# Editing a nanobody against a DUF4440 protein

The nanobody covers a surface formed by a helix, a strand and a loop near the C-terminus of its target, a DUF4440 domain-containing protein from Verrucomicrobiota. All structures and binding changes here are computed, reflecting how a prediction rates each variant's interface, and none is measured.

Target sequence: MKFHLRCFRSLVLGLMWLLPAVGAGAEPAVIAALKADQARLAAMAAGDGAALGKLMSDQLNFVHSDGRVESKKDYVQNVLAGDVAYADVKTLDVETTQISADVVVVFGVQQMRKRLGTEWSNITLRYLGVWRNEAGHWRLVAWQSARPSGNSVVPGKK

Starting nanobody: QVQLQESGGGLVQAGGSLRLSCAASGSISPPLVMGWYRQAPGKEREFVAGIYVIGLTVYADSVKGRFTISRDNDTVYLQMNSLKPEDTAVYYCAAADRSRGSGLSNMDYWGQGTQVTVSS

Modelled complex:
């Protein structure tokens, strides 16, 4: 009697796993990419290298505004070591282009304070991030940023 | 087709408050971003505030701390406090089509506008 009840409970739990996995509740790709991009900004502000690593593909090329290229490993290690820090991270604009079911390009403008060594500076960057769904996890695959032309970026202006 | 209907404009004395609302209709999916823009006579239209479907908000520097944007799916609201004569303008609601992925600099749909007049 006790073994039948335990086996029956295990089978019911197995059925629950099968039903939710059918793609009826899949989040739209552009929403998932926007959430991932905002999570990247939050992880930067927190100095959370582990969270940044989960948001980045092992295939990532991260091109900085000065043209320097970092791998995922080096980027995450520099954040964890405290060699770079970010504060007051803000989004000024964000756009998306869905390339496929699994690929979204996020164009944005972010503003932040960045510390290298002991010096803090205000940075405004126009950026492009390529996000790919990697087996249910949206990850940054490519990044390029540039300093905007002119003295400042105004929200809502091209 | 998305259609935008603004309401809540009017005449108010400096220091007063108004609440604008804008309902999006026609499309079944919530717009990716909705926002408010304004145009005073003889001036270019300028961005006021925007809110993305994920809850992200963006404000022009001139209205930070005085204006609050909020959203309930297809309806956007602008609470305007501590109004100044410089806030006098026609206020336009705008929305970006989710399928185009447009942002605050290239909105796809525009309302007819509602007049806000702040007297000194």
């Amino acid at each position: 009697m006790k073994f039948h009840l335990r086996c029956f409970r295990s089978l019911v739990l197995g059925l629950m796993w099968l039903l939710p996995a059918v793609g009826a509740g899949a989040e739209p790709a552009v929403i998932a990419a926007l959430k991932a991009d905002q999570a990247r900004l939050a992880a930067m502000a927190a100095g959370d290298g582990a969270a940044l690593g989960k948001l980045m593909s092992d295939q990532l090329n991260f091109v900085h505004s000065d043209g320097r290229v970092e791998s995922k490993k080096d980027y995450v290690q520099n954040v964890l070591a405290g060699d770079v820090a970010y504060a007051d991270v803000k989004t000024l604009d964000v756009e998306t282009t869905q390339i496929s079911a699994d690929v979204v390009v996020v164009f944005g403008v972010q503003q932040m304070r960045k510390r290298l060594g002991t010096e803090w500076s205000n940075i405004t960057l126009r950026y492009l991030g390529v996000w790919r769904n990697e087996a249910g996890h949206w990850r940054l695959v490519a990044w390029q940023s540039a300093r905007p032309s002119g003295n400042s970026v105004v929200p809502g202006k091209k | 087709q998305v259609q935008l209907q603004e309401s809540g404009g009017g005449l108010v004395q400096a220091g007063g408050s108004l609440r604008l609302s804008c309902a999006a209709s026609g499309s079944i999916s919530p717009p990716l971003v909705m926002g408010w823009y304004r145009q005073a006579p003889g001036k270019e239209r300028e961005f006021v505030a925007g809110i993305y479907v994920i809850g992200l908000t963006v404000y022009a520097d001139s209205v930070k701390g005085r204006f609050t944007i909020s959203r309930d799916n297809d309806t956007v609201y602008l609470q305007m406090n501590s109004l100044k004569p410089e806030d006098t303008a026609v206020y336009y609601c705008a929305a970006a089509d989710r399928s185009r992925g447009s942002g605050l600099s290239n909105m796809d749909y525009w309302g007819q506008g509602t007049q806000v007049t702040v007297s000194s």

Residues are numbered sequentially along each chain, without an antibody numbering scheme. Every edit is in the binder, and each trial is compared with the baseline, the best design so far.

## Trial 1: I54T

I54T in CDR2 ranks better than the starting design. The isoleucine lies against L34 and K35 on the target helix. Threonine keeps the L34 contact and hydrogen-bonds to target Q38, while binder Y52 gains contact with L34 and binder L32 loses it. A methyl paired with a hydroxyl probably suits this partly polar patch. T54 joins the baseline.

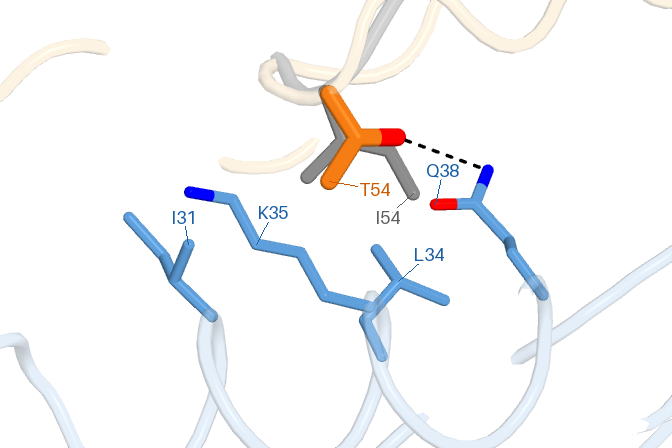
I54T beside target I31, L34, K35 and Q38, with the old side chain gray, the new one orange and target residues blue. The close-ups each come from a single predicted structure, whose polar contacts are dashed; some don't hold up in repeat predictions, and the text doesn't count them.

## Trial 2: L56Q

With L56Q, also in CDR2, predicted binding is weaker. Leucine rests on target Q38 and T91, and glutamine keeps these contacts while hydrogen-bonding to both. An amide must shed water to make such bonds, so they may not repay the loss of leucine's nonpolar surface.

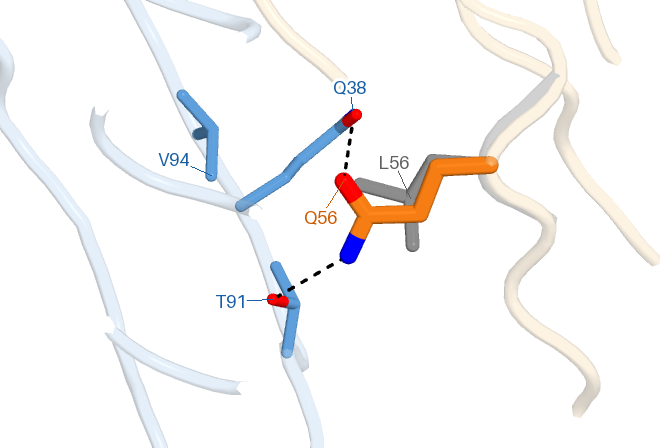
L56Q with target Q38, T91 and V94.

## Trial 3: L56I

L56I scores below the baseline. Isoleucine touches the same target residues, Q38 and T91, so the contacts do not explain the drop. Branching closer to the backbone may fit less comfortably here.

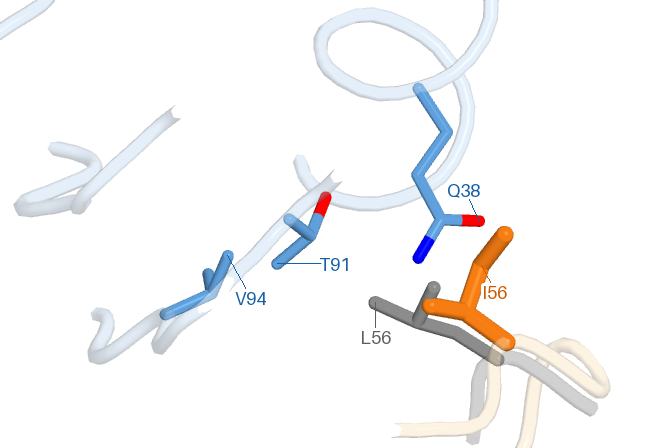
L56I with target Q38, T91 and V94.

## Trial 4: Y52R + L56Y + L104M

Y52R + L56Y + L104M ranks far worse, and the variant cannot be placed reliably on the target. In the baseline, CDR2's Y52 touches target L34 and V94 and hydrogen-bonds to D93 and the V94 backbone. L56 meets target Q38 and T91, and CDR3's L104 meets target D93. Losing the tyrosine or crowding position 56 could be costly, but the effects cannot be separated.

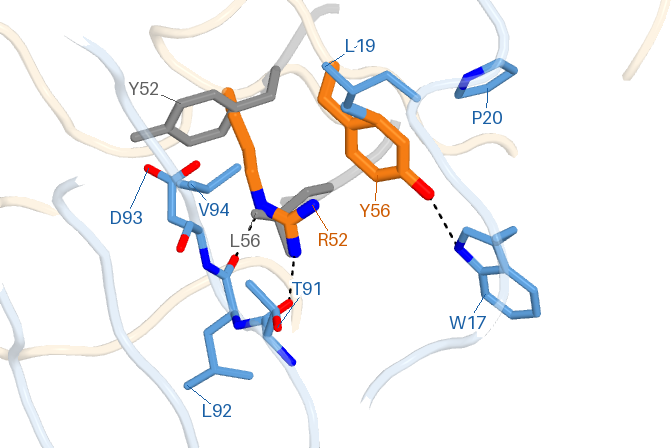
Y52R and L56Y with target W17, L19, P20 and T91 through V94.

## Trial 5: G101E

Computed binding falls sharply with G101E in CDR3, leaving no dependable model of the complex. The glycine forms a backbone hydrogen bond with the backbone of target T96. Glutamate would bring a negative charge near target E95, making repulsion a plausible cause.

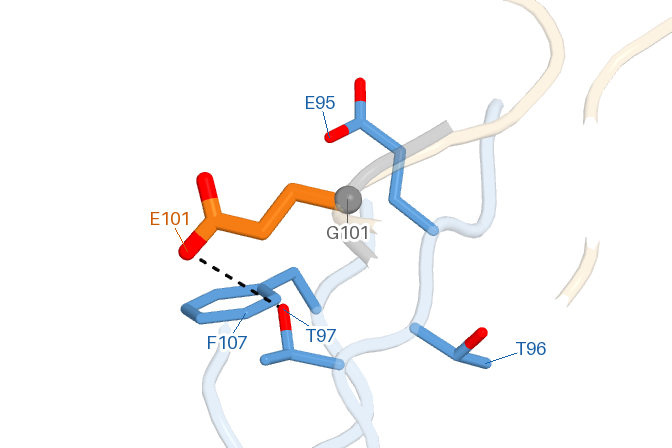
G101E with target E95, T96, T97 and F107.

## Trial 6: R100S + L104N + S105Y

The modelled interaction gets much weaker with R100S + L104N + S105Y, all in CDR3, and the binding position becomes uncertain. Beforehand, R100 only grazes target T96, L104 rests on target D93, and S105 hydrogen-bonds to target E95 while touching G156, K157 and K158. Tyrosine may be too large for the serine's place, though any of these edits could contribute.

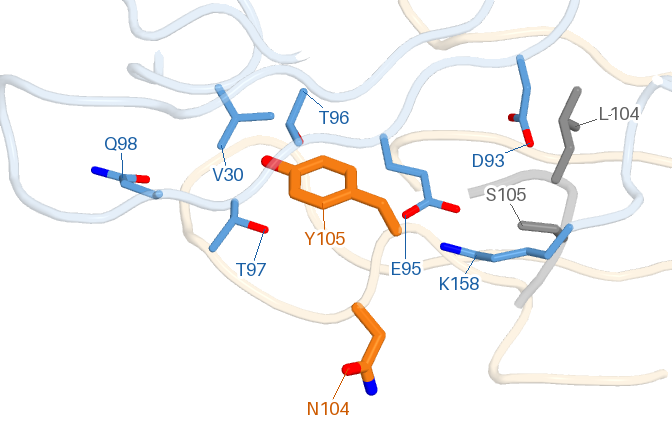
S105Y and L104N, overlaid on the earlier pose, with target V30, D93, E95 through Q98 and K158.

## Trial 7: V58I

V58I in CDR2 scores above the baseline. Valine touches target L92 and P155, and isoleucine reaches D93 as well, suggesting that its extra carbon fills spare room. The gain comes despite binder F47 losing contact with target G156, binder Y52 losing its bond to target D93, and binder G101 losing its backbone bond to target T96. I58 is carried forward with T54.

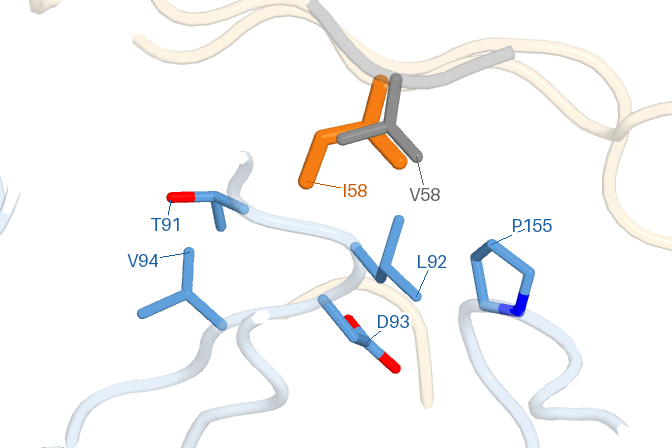
V58I with target T91 through V94 and P155.

## Trial 8: I58M

Computed binding goes down with I58M. Methionine still touches target L92, D93 and P155, and binder L104 gains contact with P155, so the contacts offer no clear reason. A flexible chain may fill the space less effectively than compact, branched isoleucine.

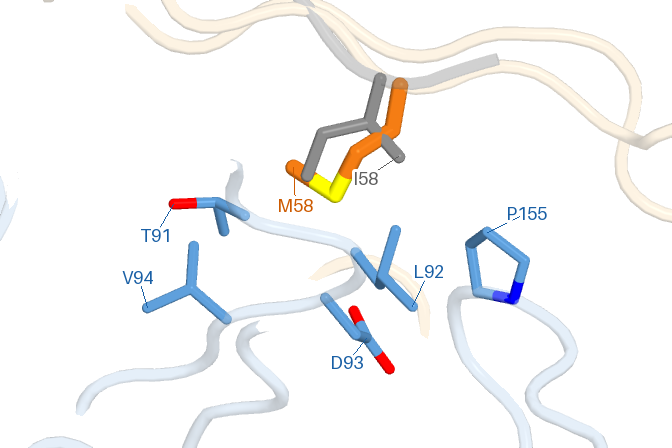
I58M with target T91 through V94 and P155.

## Trial 9: T54V + L104R + S105L

T54V + L104R + S105L scores far below the baseline, with no trustworthy pose. The edits remove the hydroxyls through which T54 bonds to target Q38 and S105 to target E95. They also put a charge at position 104, where leucine only brushes target D93, V94, P155 and G156. The lost bonds are reasonable suspects, but no edit is isolated.

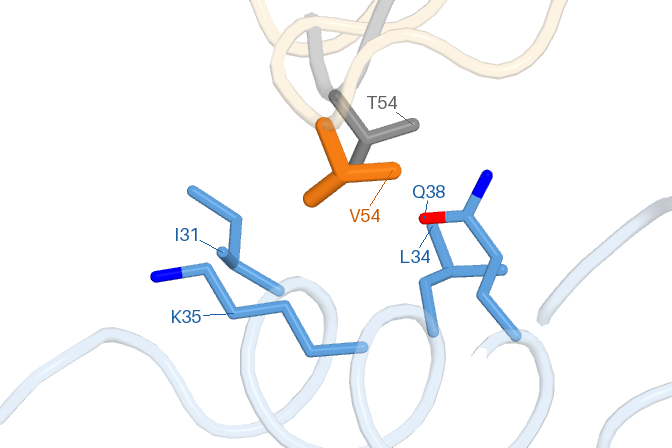
T54V with target I31, L34, K35 and Q38.

## Trial 10: G101K

G101K leaves predicted binding about the same. Glycine now makes only glancing contact with target V30 and T96. Lysine lies against target E95, and binder R100 gains a backbone bond with target Q98, but the new positive charge also approaches target K158. These effects may cancel. The baseline keeps G101.

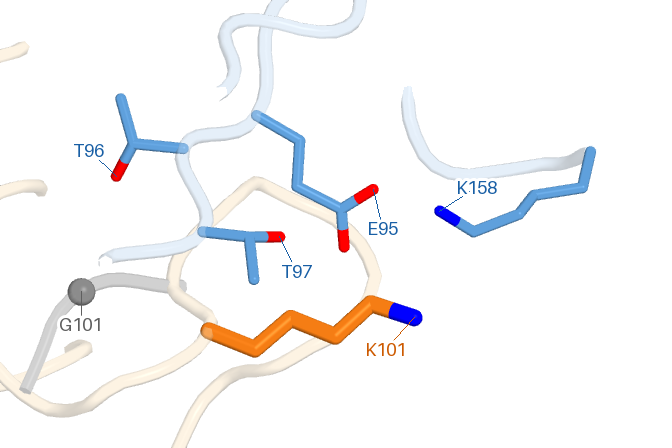
G101K, with the old binder overlaid on the new pose, beside target E95, T96, T97 and K158.

## Trial 11: S102L

The modelled interaction gets weaker with S102L in CDR3. Serine hydrogen-bonds through its backbone to target T96, whereas leucine loses that bonding and scarcely reaches target E95. Leucine's bulk may push the loop away from the strand.

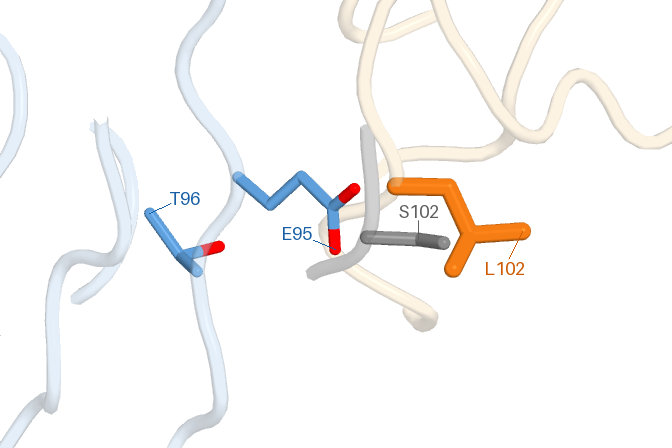
S102L with target E95 and T96.

## Trial 12: L32W + T54Q + G101L

Predicted binding is far weaker for L32W + T54Q + G101L, and no reliable arrangement emerges. In the baseline, CDR1's L32 skims target V30, I31, L34 and T96, and G101 skims target V30 and T96. T54 sits against the helix, bonded to target Q38. Every replacement is larger, so crowding is possible, although its source is unresolved.

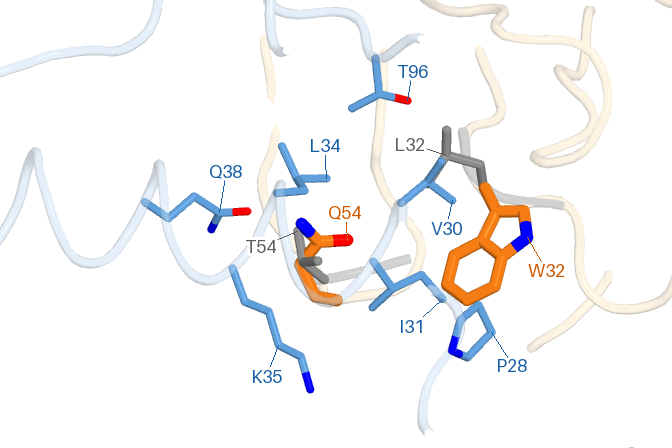
T54Q and L32W, overlaid on the earlier pose, with target P28, V30, I31, L34, K35, Q38 and T96.

## Trial 13: S99P + G101Q + S102V

S99P + G101Q + S102V in CDR3 ranks better. Q101 lies against target E95 and hydrogen-bonds to it, contacts that glycine lacks. V102 keeps the serine's backbone-to-backbone bond with target T96 and adds nonpolar contact with V30. P99, like the serine it replaces, hardly touches the target, though proline may stiffen the loop.

Elsewhere, binder R100 settles against target Q98 with a backbone-to-backbone bond, and binder L32 gains contact with target I31. The credit belongs to the set, and all three edits enter the baseline.

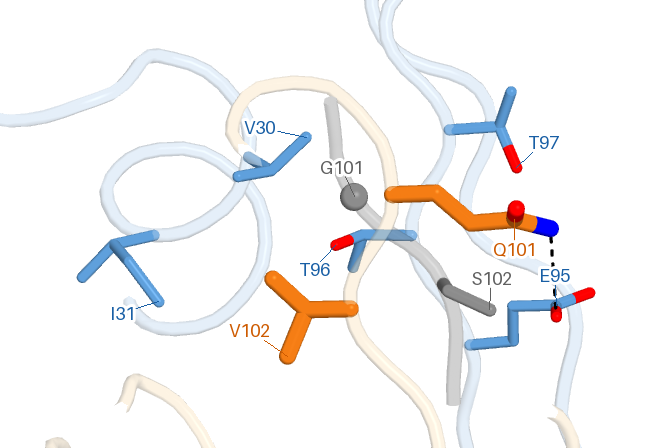
S102V and G101Q with target V30, I31, E95, T96 and T97.

## Trial 14: L56S

Computed binding drops steeply with L56S, and the nanobody's placement becomes doubtful. Serine is probably too small and polar to replace leucine's packing against target Q38 and T91.

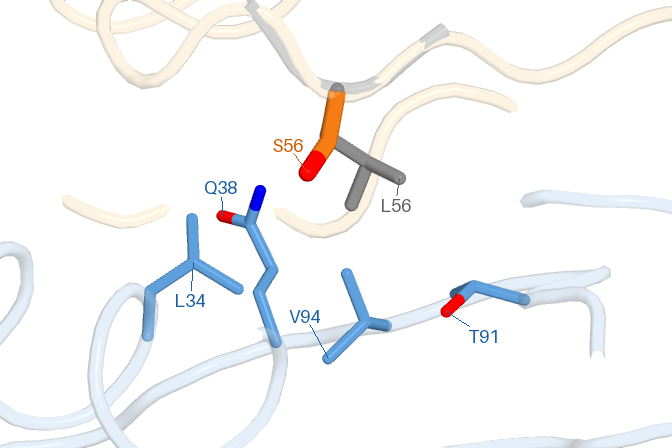
L56S, overlaid on the earlier pose, with target L34, Q38, T91 and V94.

## Trial 15: L56I

On the present baseline, L56I again ranks worse. Isoleucine keeps target Q38 but trades T91 for L34, and binder Q101 loses its packing against target E95. Together with the earlier edits here, this suggests that leucine's shape matters as well as its nonpolar character.

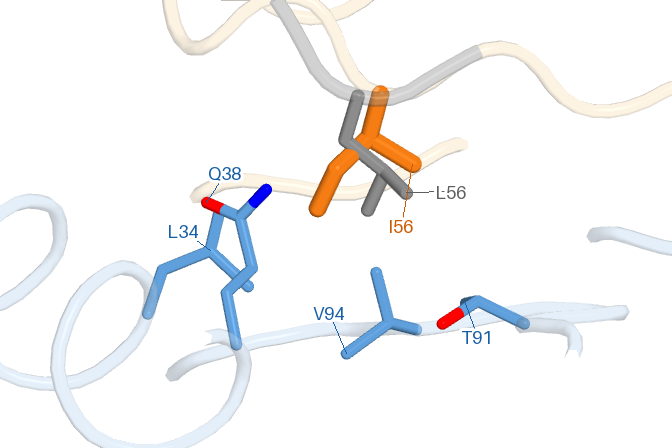
L56I with target L34, Q38, T91 and V94.

## Trial 16: Y52H + T54Q + N106H

Y52H + T54Q + N106H scores far below the baseline and gives no credible pose. Y52 had touched target L34 and V94 and bonded to the V94 backbone, while T54 had met target L34, K35 and Q38. CDR3's N106 had no consistent target contact. The CDR2 edits thus seem likelier causes, but neither is tested alone.

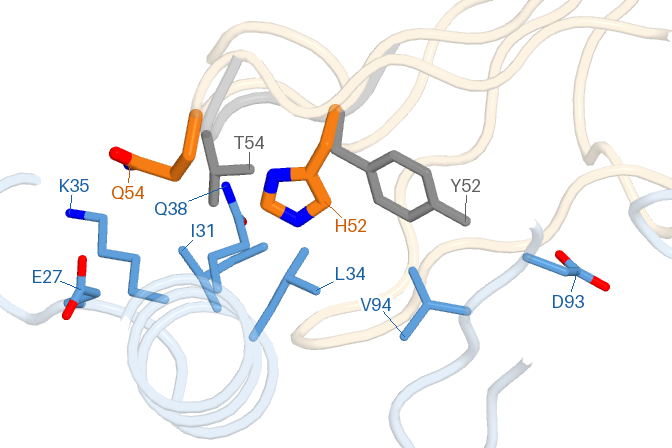
T54Q and Y52H, overlaid on the earlier pose, with target E27, I31, L34, K35, Q38, D93 and V94.

## The resulting design

The best design, from trial 13, carries I54T + V58I + S99P + G101Q + S102V. It ranks far better than the start, and its interface is predicted with confidence.

Final nanobody: QVQLQESGGGLVQAGGSLRLSCAASGSISPPLVMGWYRQAPGKEREFVAGIYVTGLTIYADSVKGRFTISRDNDTVYLQMNSLKPEDTAVYYCAAADRPRQVGLSNMDYWGQGTQVTVSS

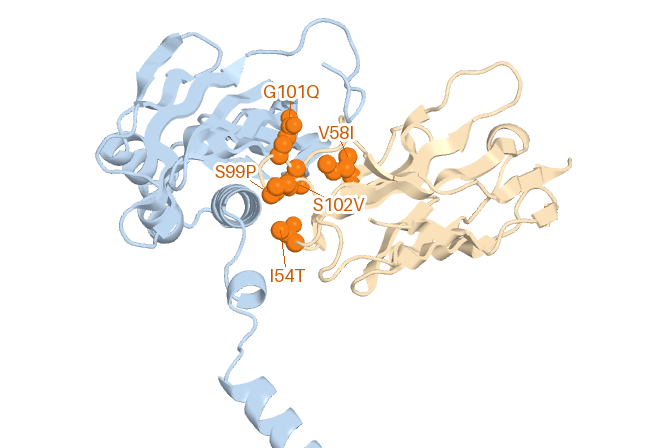
The whole final complex, with the target pale blue, the binder pale orange and side chains that differ from the start as orange spheres.

## What this target wants from a binder

In CDR2, the predictions favor closely fitted side chains: threonine at 54 to bond with target Q38, leucine at 56 against target Q38 and T91, and isoleucine at 58 against target L92, D93 and P155. Binder Y52 bridges helix and strand, while binder L32 and V53 cover target I31 and framework F47 meets target P155.

In CDR3, they favor backbone bonds from binder positions 100 and 102 to target Q98 and T96, neutral hydrogen-bond donors at 101 and 105 facing target E95, and a compact nonpolar group at 102 against target V30. Support for P99, Q101 and V102 applies to the combination.

The predictions argue against glutamate at binder position 101, leucine at 102, methionine at 58, and glutamine, isoleucine or serine at 56. Replacing binder Y52, L104 or S105 also calls for caution, although those edits appear only within combinations that rank far worse.